Designing a nanobody against a barstar family protein from unclassified Crossiella

Target: MTAVEHVVDGSELRTKRAVLQAFARALSFPDYFGANLDALYDCLTDLSWLPDGAHRLHWTHAEVLRRSDPAAFAGISEVLADAVAANPRLTVQVSA

Starting nanobody, numbered sequentially along the chain: QVQLVETGGGLVQPGGSLKLSCAASGSTSGILFMGWYRQAPGKQRELVATMLRDIILISEDSVKGRFTISRDNAKNTVYLQMNSLKPEDTAVYYCNAFVSLGGMEDYWGQGTQVTVSS

Backbone model:
Amino acid sequence: MTAVEHVVDGSELRTKRAVLQAFARALSFPDYFGANLDALYDCLTDLSWLPDGAHRLHWTHAEVLRRSDPAAFAGISEVLADAVAANPRLTVQVSA
Amino acid sequence: QVQLVETGGGLVQPGGSLKLSCAASGSTSGILFMGWYRQAPGKQRELVATMLRDIILISEDSVKGRFTISRDNAKNTVYLQMNSLKPEDTAVYYCNAFVSLGGMEDYWGQGTQVTVSS
Repeated sequence: MTAVEHVVDGSELRTKRAVLQAFARALSFPDYFGANLDALYDCLTDLSWLPDGAHRLHWTHAEVLRRSDPAAFAGISEVLADAVAANPRLTVQVSA
Repeated sequence: QVQLVETGGGLVQPGGSLKLSCAASGSTSGILFMGWYRQAPGKQRELVATMLRDIILISEDSVKGRFTISRDNAKNTVYLQMNSLKPEDTAVYYCNAFVSLGGMEDYWGQGTQVTVSS
């Protein structure tokens, strides 16, 4: 079974809010998504609105956020690691 | 408060391999990312690879497929396996720890020289 891939191009995403909103669009988060780290975790560990099976989030040019907002990069990265550990349907690839 | 010690650098011929190690000591509980940057003569320091648990951030296609980052959590140690080395990989390789303690701080090792030359 092939995972559905969801790509976030980070090349212009310089803030926590911009990246969280891009994740929301890429993974079709529900309208109640509040664009904060707790909401991100809740959505990533749910994914019930997506087709059955595995889903892969690929965040490219993530170093753009790391340079512009290192605290946001760290916080988002921690949530991604926690979500992958908690949700076997989810995998994440991060690239520079 | 965090000390980083690199080992494994040296002189190698093109096509060869090296494995770098970086051990962290001191106040390690706040470390989020550990990884590697490099700085070639006359160039700015650039990210090679860094990791937080299973989240890996690796530099663009220039090193993709040739370099692999890994860790040993029991030893607070991160490794960089460098295969198919090219003269362009010649640089000082620095271990980095990105630490969150209310503010964000980077800690750096002393650097280890990697030279790829025939």

All structures and effects here come from computer prediction, and nothing is measured in a lab.

Mutant 1. Problem: The binder's F33 rests on target F73 and S77, and its L57 on target F73, V94, S95 and A96. What follows from F to Y at position 33 and L to R at position 57? Solution: Predicted affinity falls, so the starting design remains the reference, the best design so far. Y33 hydrogen-bonds to target R66 but loses S77. R57 forms a salt bridge with target E63, yet lies near the positive R66, which may offset the gain.

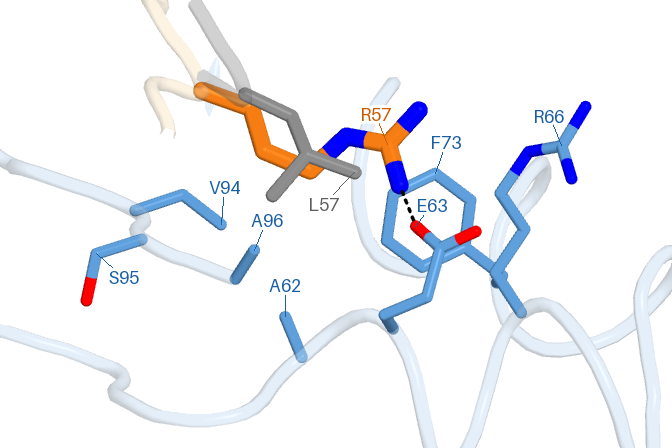
L to R at position 57 near target E63, R66 and F73, with the old side chain gray, the new one orange and target residues blue. Only one of the repeated predictions is pictured each time, with dashes for its possible hydrogen bonds; the description keeps to bonds found in a majority of the models.

Mutant 2. Problem: Binder L32, in CDR1, touches target E78, while L57, in CDR2, covers target F73 and V94 to A96. How does L to F at position 32 with L to S at position 57 fare? Solution: This mutant is expected to be a weaker binder and is dropped. F32 adds target A74, but S57 only grazes V94. Serine is probably too small and polar for this patch.

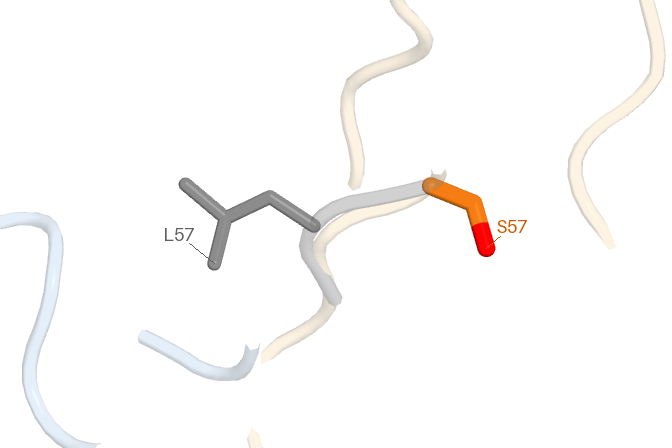
L to S at position 57, with the old binder overlaid on the new pose and no target residue close enough to draw.

Mutant 3. Problem: Binder L52 lies against target S77 and E78, and L57 against F73 and the target's last three residues. What about L to Y at position 52 with L to V at position 57? Solution: Predicted affinity rises, and both mutations enter the reference. Y52 keeps E78, V57 keeps V94 to A96, and the binder's framework Y37 gains a hydrogen bond to target E63. Compact, nonpolar valine may let the binder settle better, though neither mutation is tested alone.

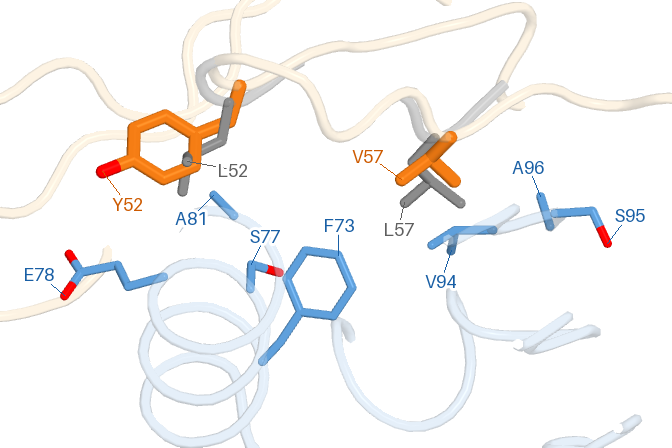
L to V at position 57 and L to Y at position 52, with target E78, V94, S95 and A96.

Mutant 4. Problem: Binder Y52 touches target E78, and I58 makes backbone hydrogen bonds with target V94 and A96. What do Y to L at position 52 and I to T at position 58 do? Solution: The mutant is expected to be a stronger binder and becomes the reference. T58 keeps both backbone bonds, the restored L52 only brushes the target, and binder N96 loses a hydrogen bond to target R66. These contacts do not explain the gain.

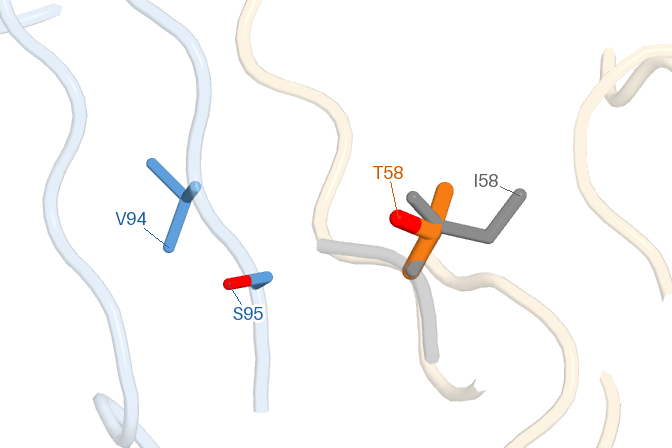
I to T at position 58, with target V94 and S95.

Mutant 5. Problem: Binder F33 contacts target F73 and S77, and F98, in CDR3, contacts target R66, P70 and F73. What is the effect of F to N at position 33 and F to E at position 98? Solution: Predicted affinity falls sharply, and the reference stands. E98 forms a salt bridge with target R66, but N33 hardly reaches the target. One charge pair probably cannot replace the nonpolar cover around target P70 and F73.

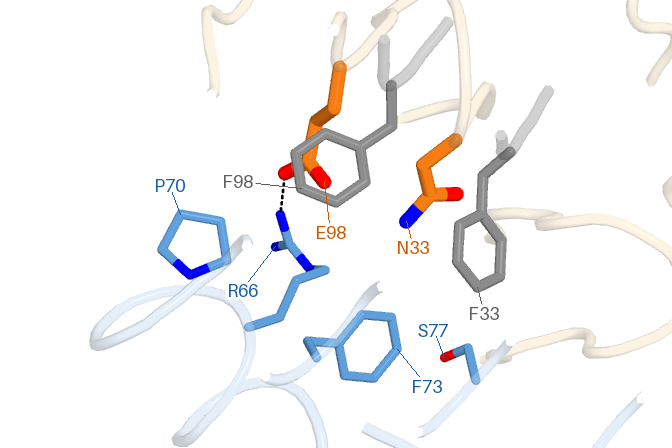
F to E at position 98 and F to N at position 33, with target R66, P70, F73 and S77.

Mutant 6. Problem: Binder F98 sits against target R66, P70 and F73. What happens with F to L at position 98 alone? Solution: Predicted affinity rises, and L98 is carried forward. It packs only against target P70, while binder N96 regains its hydrogen bond to R66 and L52 settles on E78. Leucine may reach the proline while leaving more room around the arginine.

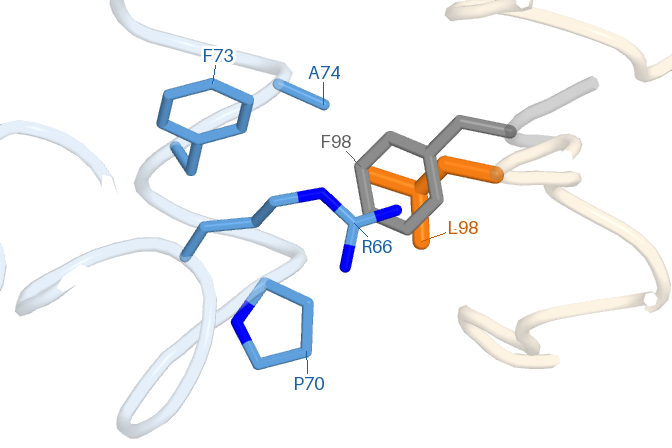
F to L at position 98, with target R66, P70 and F73.

Mutant 7. Problem: Binder F33 lies on target F73 and S77, and L98 on target P70. How does F to Y at position 33 with L to V at position 98 compare? Solution: A much weaker binder is expected, so neither mutation stays. Y33 trades target S77 for A74, V98 makes no lasting contact, and binder N96 loses its bond to R66. Valine seems too short to reach P70, although the tyrosine may share the blame.

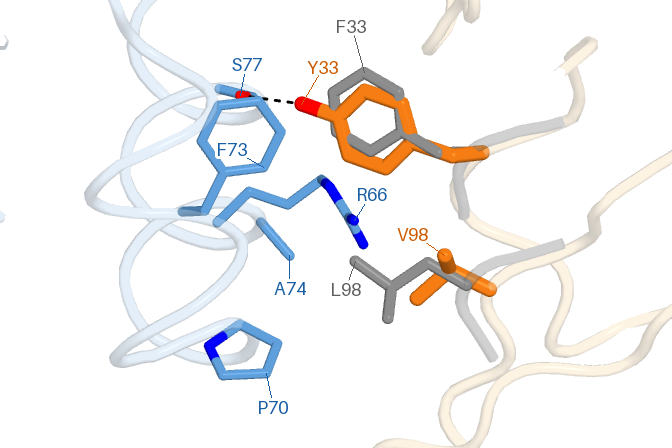
F to Y at position 33 and L to V at position 98, with target P70, F73, A74 and S77.

Mutant 8. Problem: Binder L32 brushes target A74 and E78, and I55, in CDR2, packs against L80 and A81 on a target helix. What comes of L to D at position 32 and I to M at position 55? Solution: Predicted affinity drops steeply, leaving the reference unchanged. M55 adds target S77 and V94, but D32 puts a negative charge beside target E78. Repulsion is a plausible cause, though the methionine's effect is not isolated.

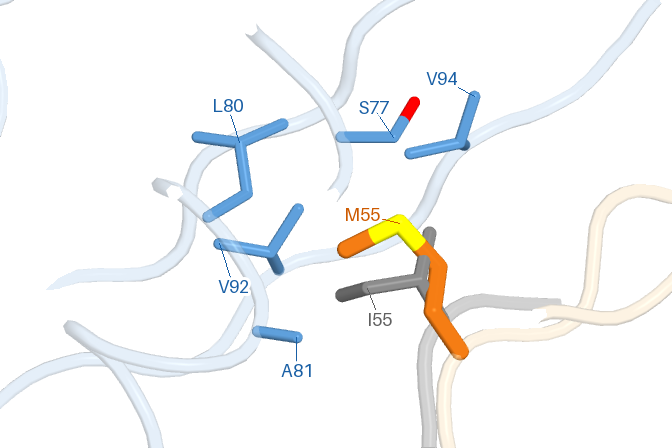
I to M at position 55, with target S77, L80, A81 and V94.

Mutant 9. Problem: Binder I55 touches target L80 and A81, and D106, in CDR3, forms a salt bridge with target R66. What results from I to Y at position 55 and D to L at position 106? Solution: The mutant is expected to be a far weaker binder and is set aside. No reliable placement on the target emerges, so new contacts cannot be read. Leucine cannot keep the salt bridge, and tyrosine may crowd the helix.

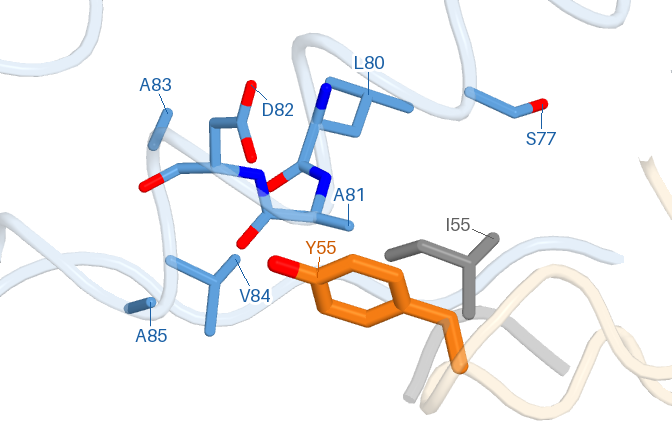
I to Y at position 55, overlaid on the reference pose near target L80, A81 and V84.

Mutant 10. Problem: Binder I55 contacts target L80 and A81. What does I to V at position 55 do by itself? Solution: Predicted affinity falls, so isoleucine stays. V55 holds target A81 but loses L80, and binder T58 loses its backbone bond to target A96. One fewer carbon apparently disturbs the fit along CDR2.

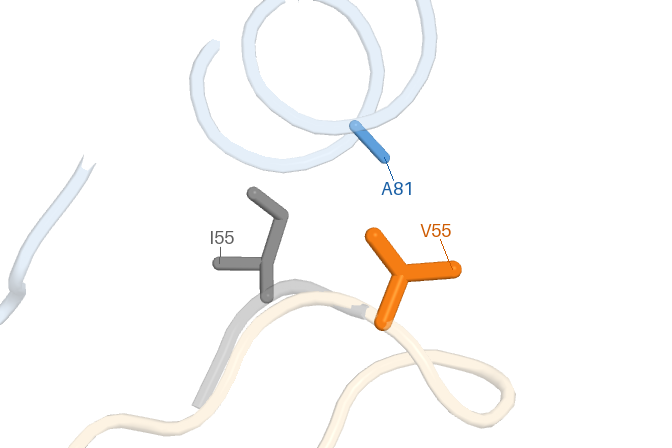
I to V at position 55 beside target A81, with the old binder overlaid on the new pose.

Mutant 11. Problem: Binder L32 lightly touches target A74 and E78, and T58 pairs through its backbone with target V94 and A96. What about L to Y at position 32 and T to I at position 58? Solution: Predicted affinity is much lower, and the reference holds. Y32 packs against A74 and E78, and I58 against target F73 and V94 to A96, but its backbone bonds disappear. Isoleucine made those bonds in an earlier reference, so the loss may reflect the combination.

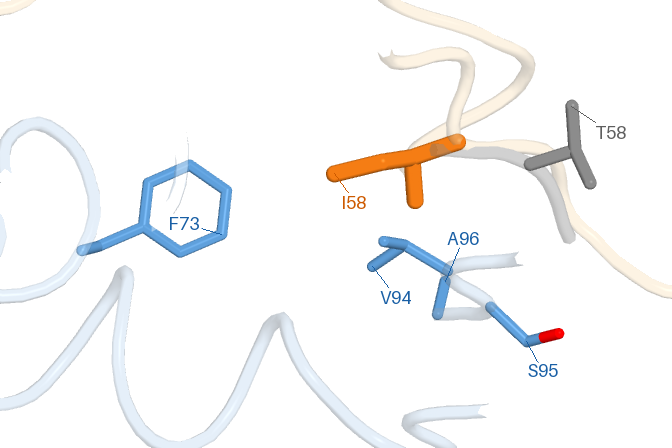
T to I at position 58, with target F73, V94, S95 and A96.

Mutant 12. Problem: Binder F33 covers target F73 and S77, while R53, in CDR2, touches target A81 and forms a salt bridge with D82. How do F to V at position 33 and R to Y at position 53 perform? Solution: The pair is expected to give a weaker binder and is not kept. V33 scarcely meets the target, and Y53 lies on target E78 and A81 without the salt bridge. Either loss could account for the decline.

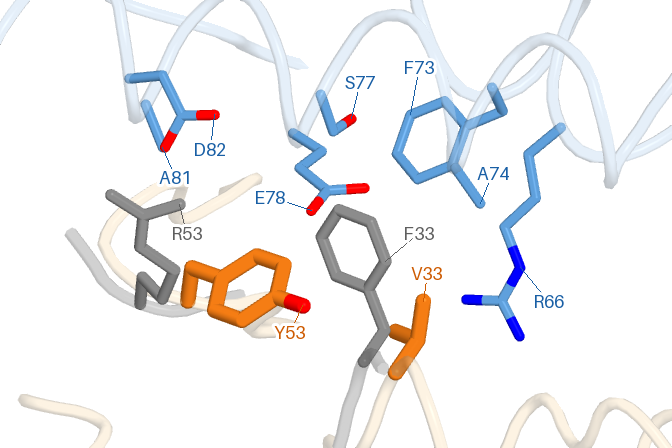
R to Y at position 53 and F to V at position 33, with target F73, E78, A81 and D82.

Mutant 13. Problem: Binder T58 makes backbone bonds to target V94 and A96, and L98 touches target P70. What follows from T to Y at position 58 and L to I at position 98? Solution: Predicted affinity falls a long way, so both are discarded. Y58 keeps only the A96 bond, and I98 loses P70 and just skims target R66. Like valine, isoleucine branches close to the backbone, which may keep it from the proline.

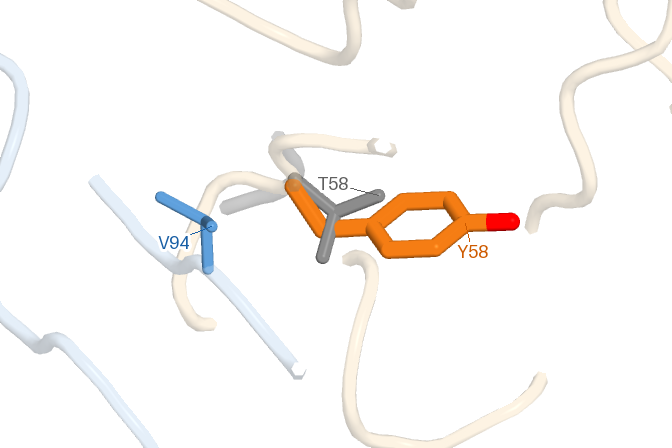
T to Y at position 58, with target V94.

Mutant 14. Problem: Binder R53 rests on target A81 and pairs with D82. What is the effect of R to F at position 53 alone? Solution: A weaker binder is expected, and arginine remains. F53 packs against target E78 and A81, and binder E60 gains a hydrogen bond to target H58. Neither seems to repay the lost salt bridge, suggesting that this acidic stretch prefers a positive partner.

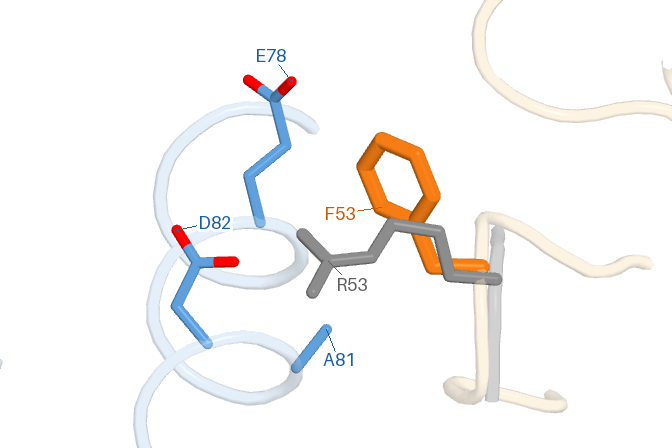
R to F at position 53, with target E78, A81 and D82.

Mutant 15. Problem: Binder I55 lies on target L80 and A81, while I56 only grazes target V94. What do I to G at position 55 and I to M at position 56 do? Solution: Predicted affinity drops greatly, and the reference stays. G55 has no stable contact, M56 takes over target L80 and A81 and reaches V92, and the binder shifts. Filling the patch from the next position probably pulls CDR2 out of place, as T58 loses its bond to target A96.

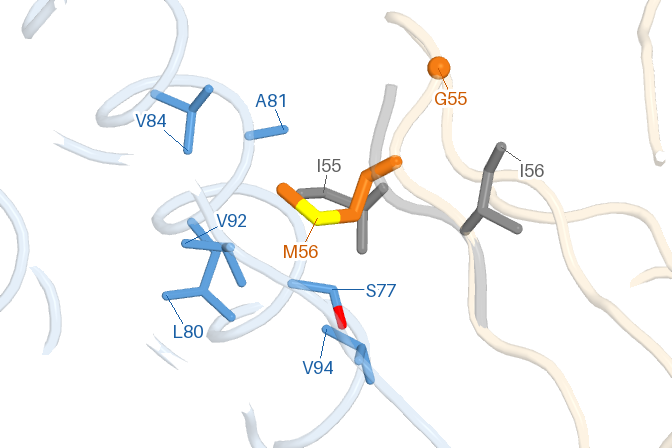
I to M at position 56 and I to G at position 55, with target L80, A81 and V92.

Mutant 16. Problem: The backbone of binder T58 bonds with target V94 and A96. What happens with T to S at position 58? Solution: Predicted affinity is about unchanged, and the reference keeps threonine. S58 retains only the A96 bond, so a small hydroxyl side chain seems adequate even without the V94 bond.

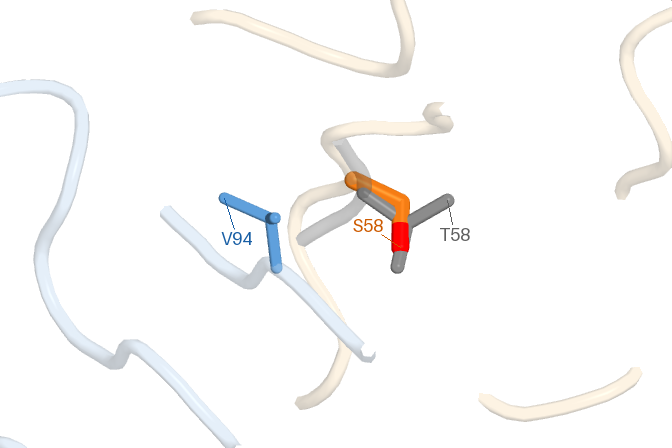
T to S at position 58, with target V94.

The best design overall is mutant 6, which differs from the start by L to V at position 57, I to T at position 58 and F to L at position 98. It is expected to be a much stronger binder than the start, and its interface is modelled with confidence.

Final sequence: QVQLVETGGGLVQPGGSLKLSCAASGSTSGILFMGWYRQAPGKQRELVATMLRDIIVTSEDSVKGRFTISRDNAKNTVYLQMNSLKPEDTAVYYCNALVSLGGMEDYWGQGTQVTVSS

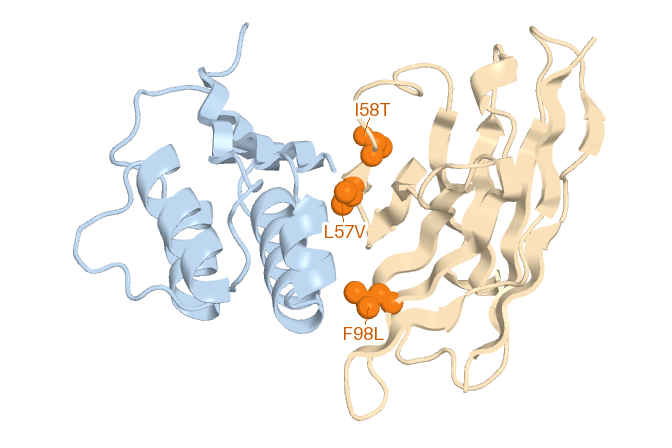
The final complex, with the target pale blue, the binder pale orange and the side chains that differ from the start as orange spheres.

Against this target, the predictions favor well-fitted nonpolar side chains: binder F33 on target F73 and S77, I55 on L80 and A81, V57 on V94 and S95, and L98 on P70. They favor a small threonine or serine at binder position 58, whose backbone pairs with the end of the target chain. The preferred design also matches charges, with binder R53 facing target D82 and binder D106 facing target R66, which binder Y37 and N96 hydrogen-bond as well.

The predictions argue against shortening binder I55 or removing the charge of R53. Less certainly, because these mutations come in pairs, they disfavor replacing binder F33 or D106, an acid or aromatic ring at position 32, arginine or serine at 57, bulk at 58, and valine, isoleucine or glutamate at 98. Extra contacts alone do not ensure higher predicted affinity.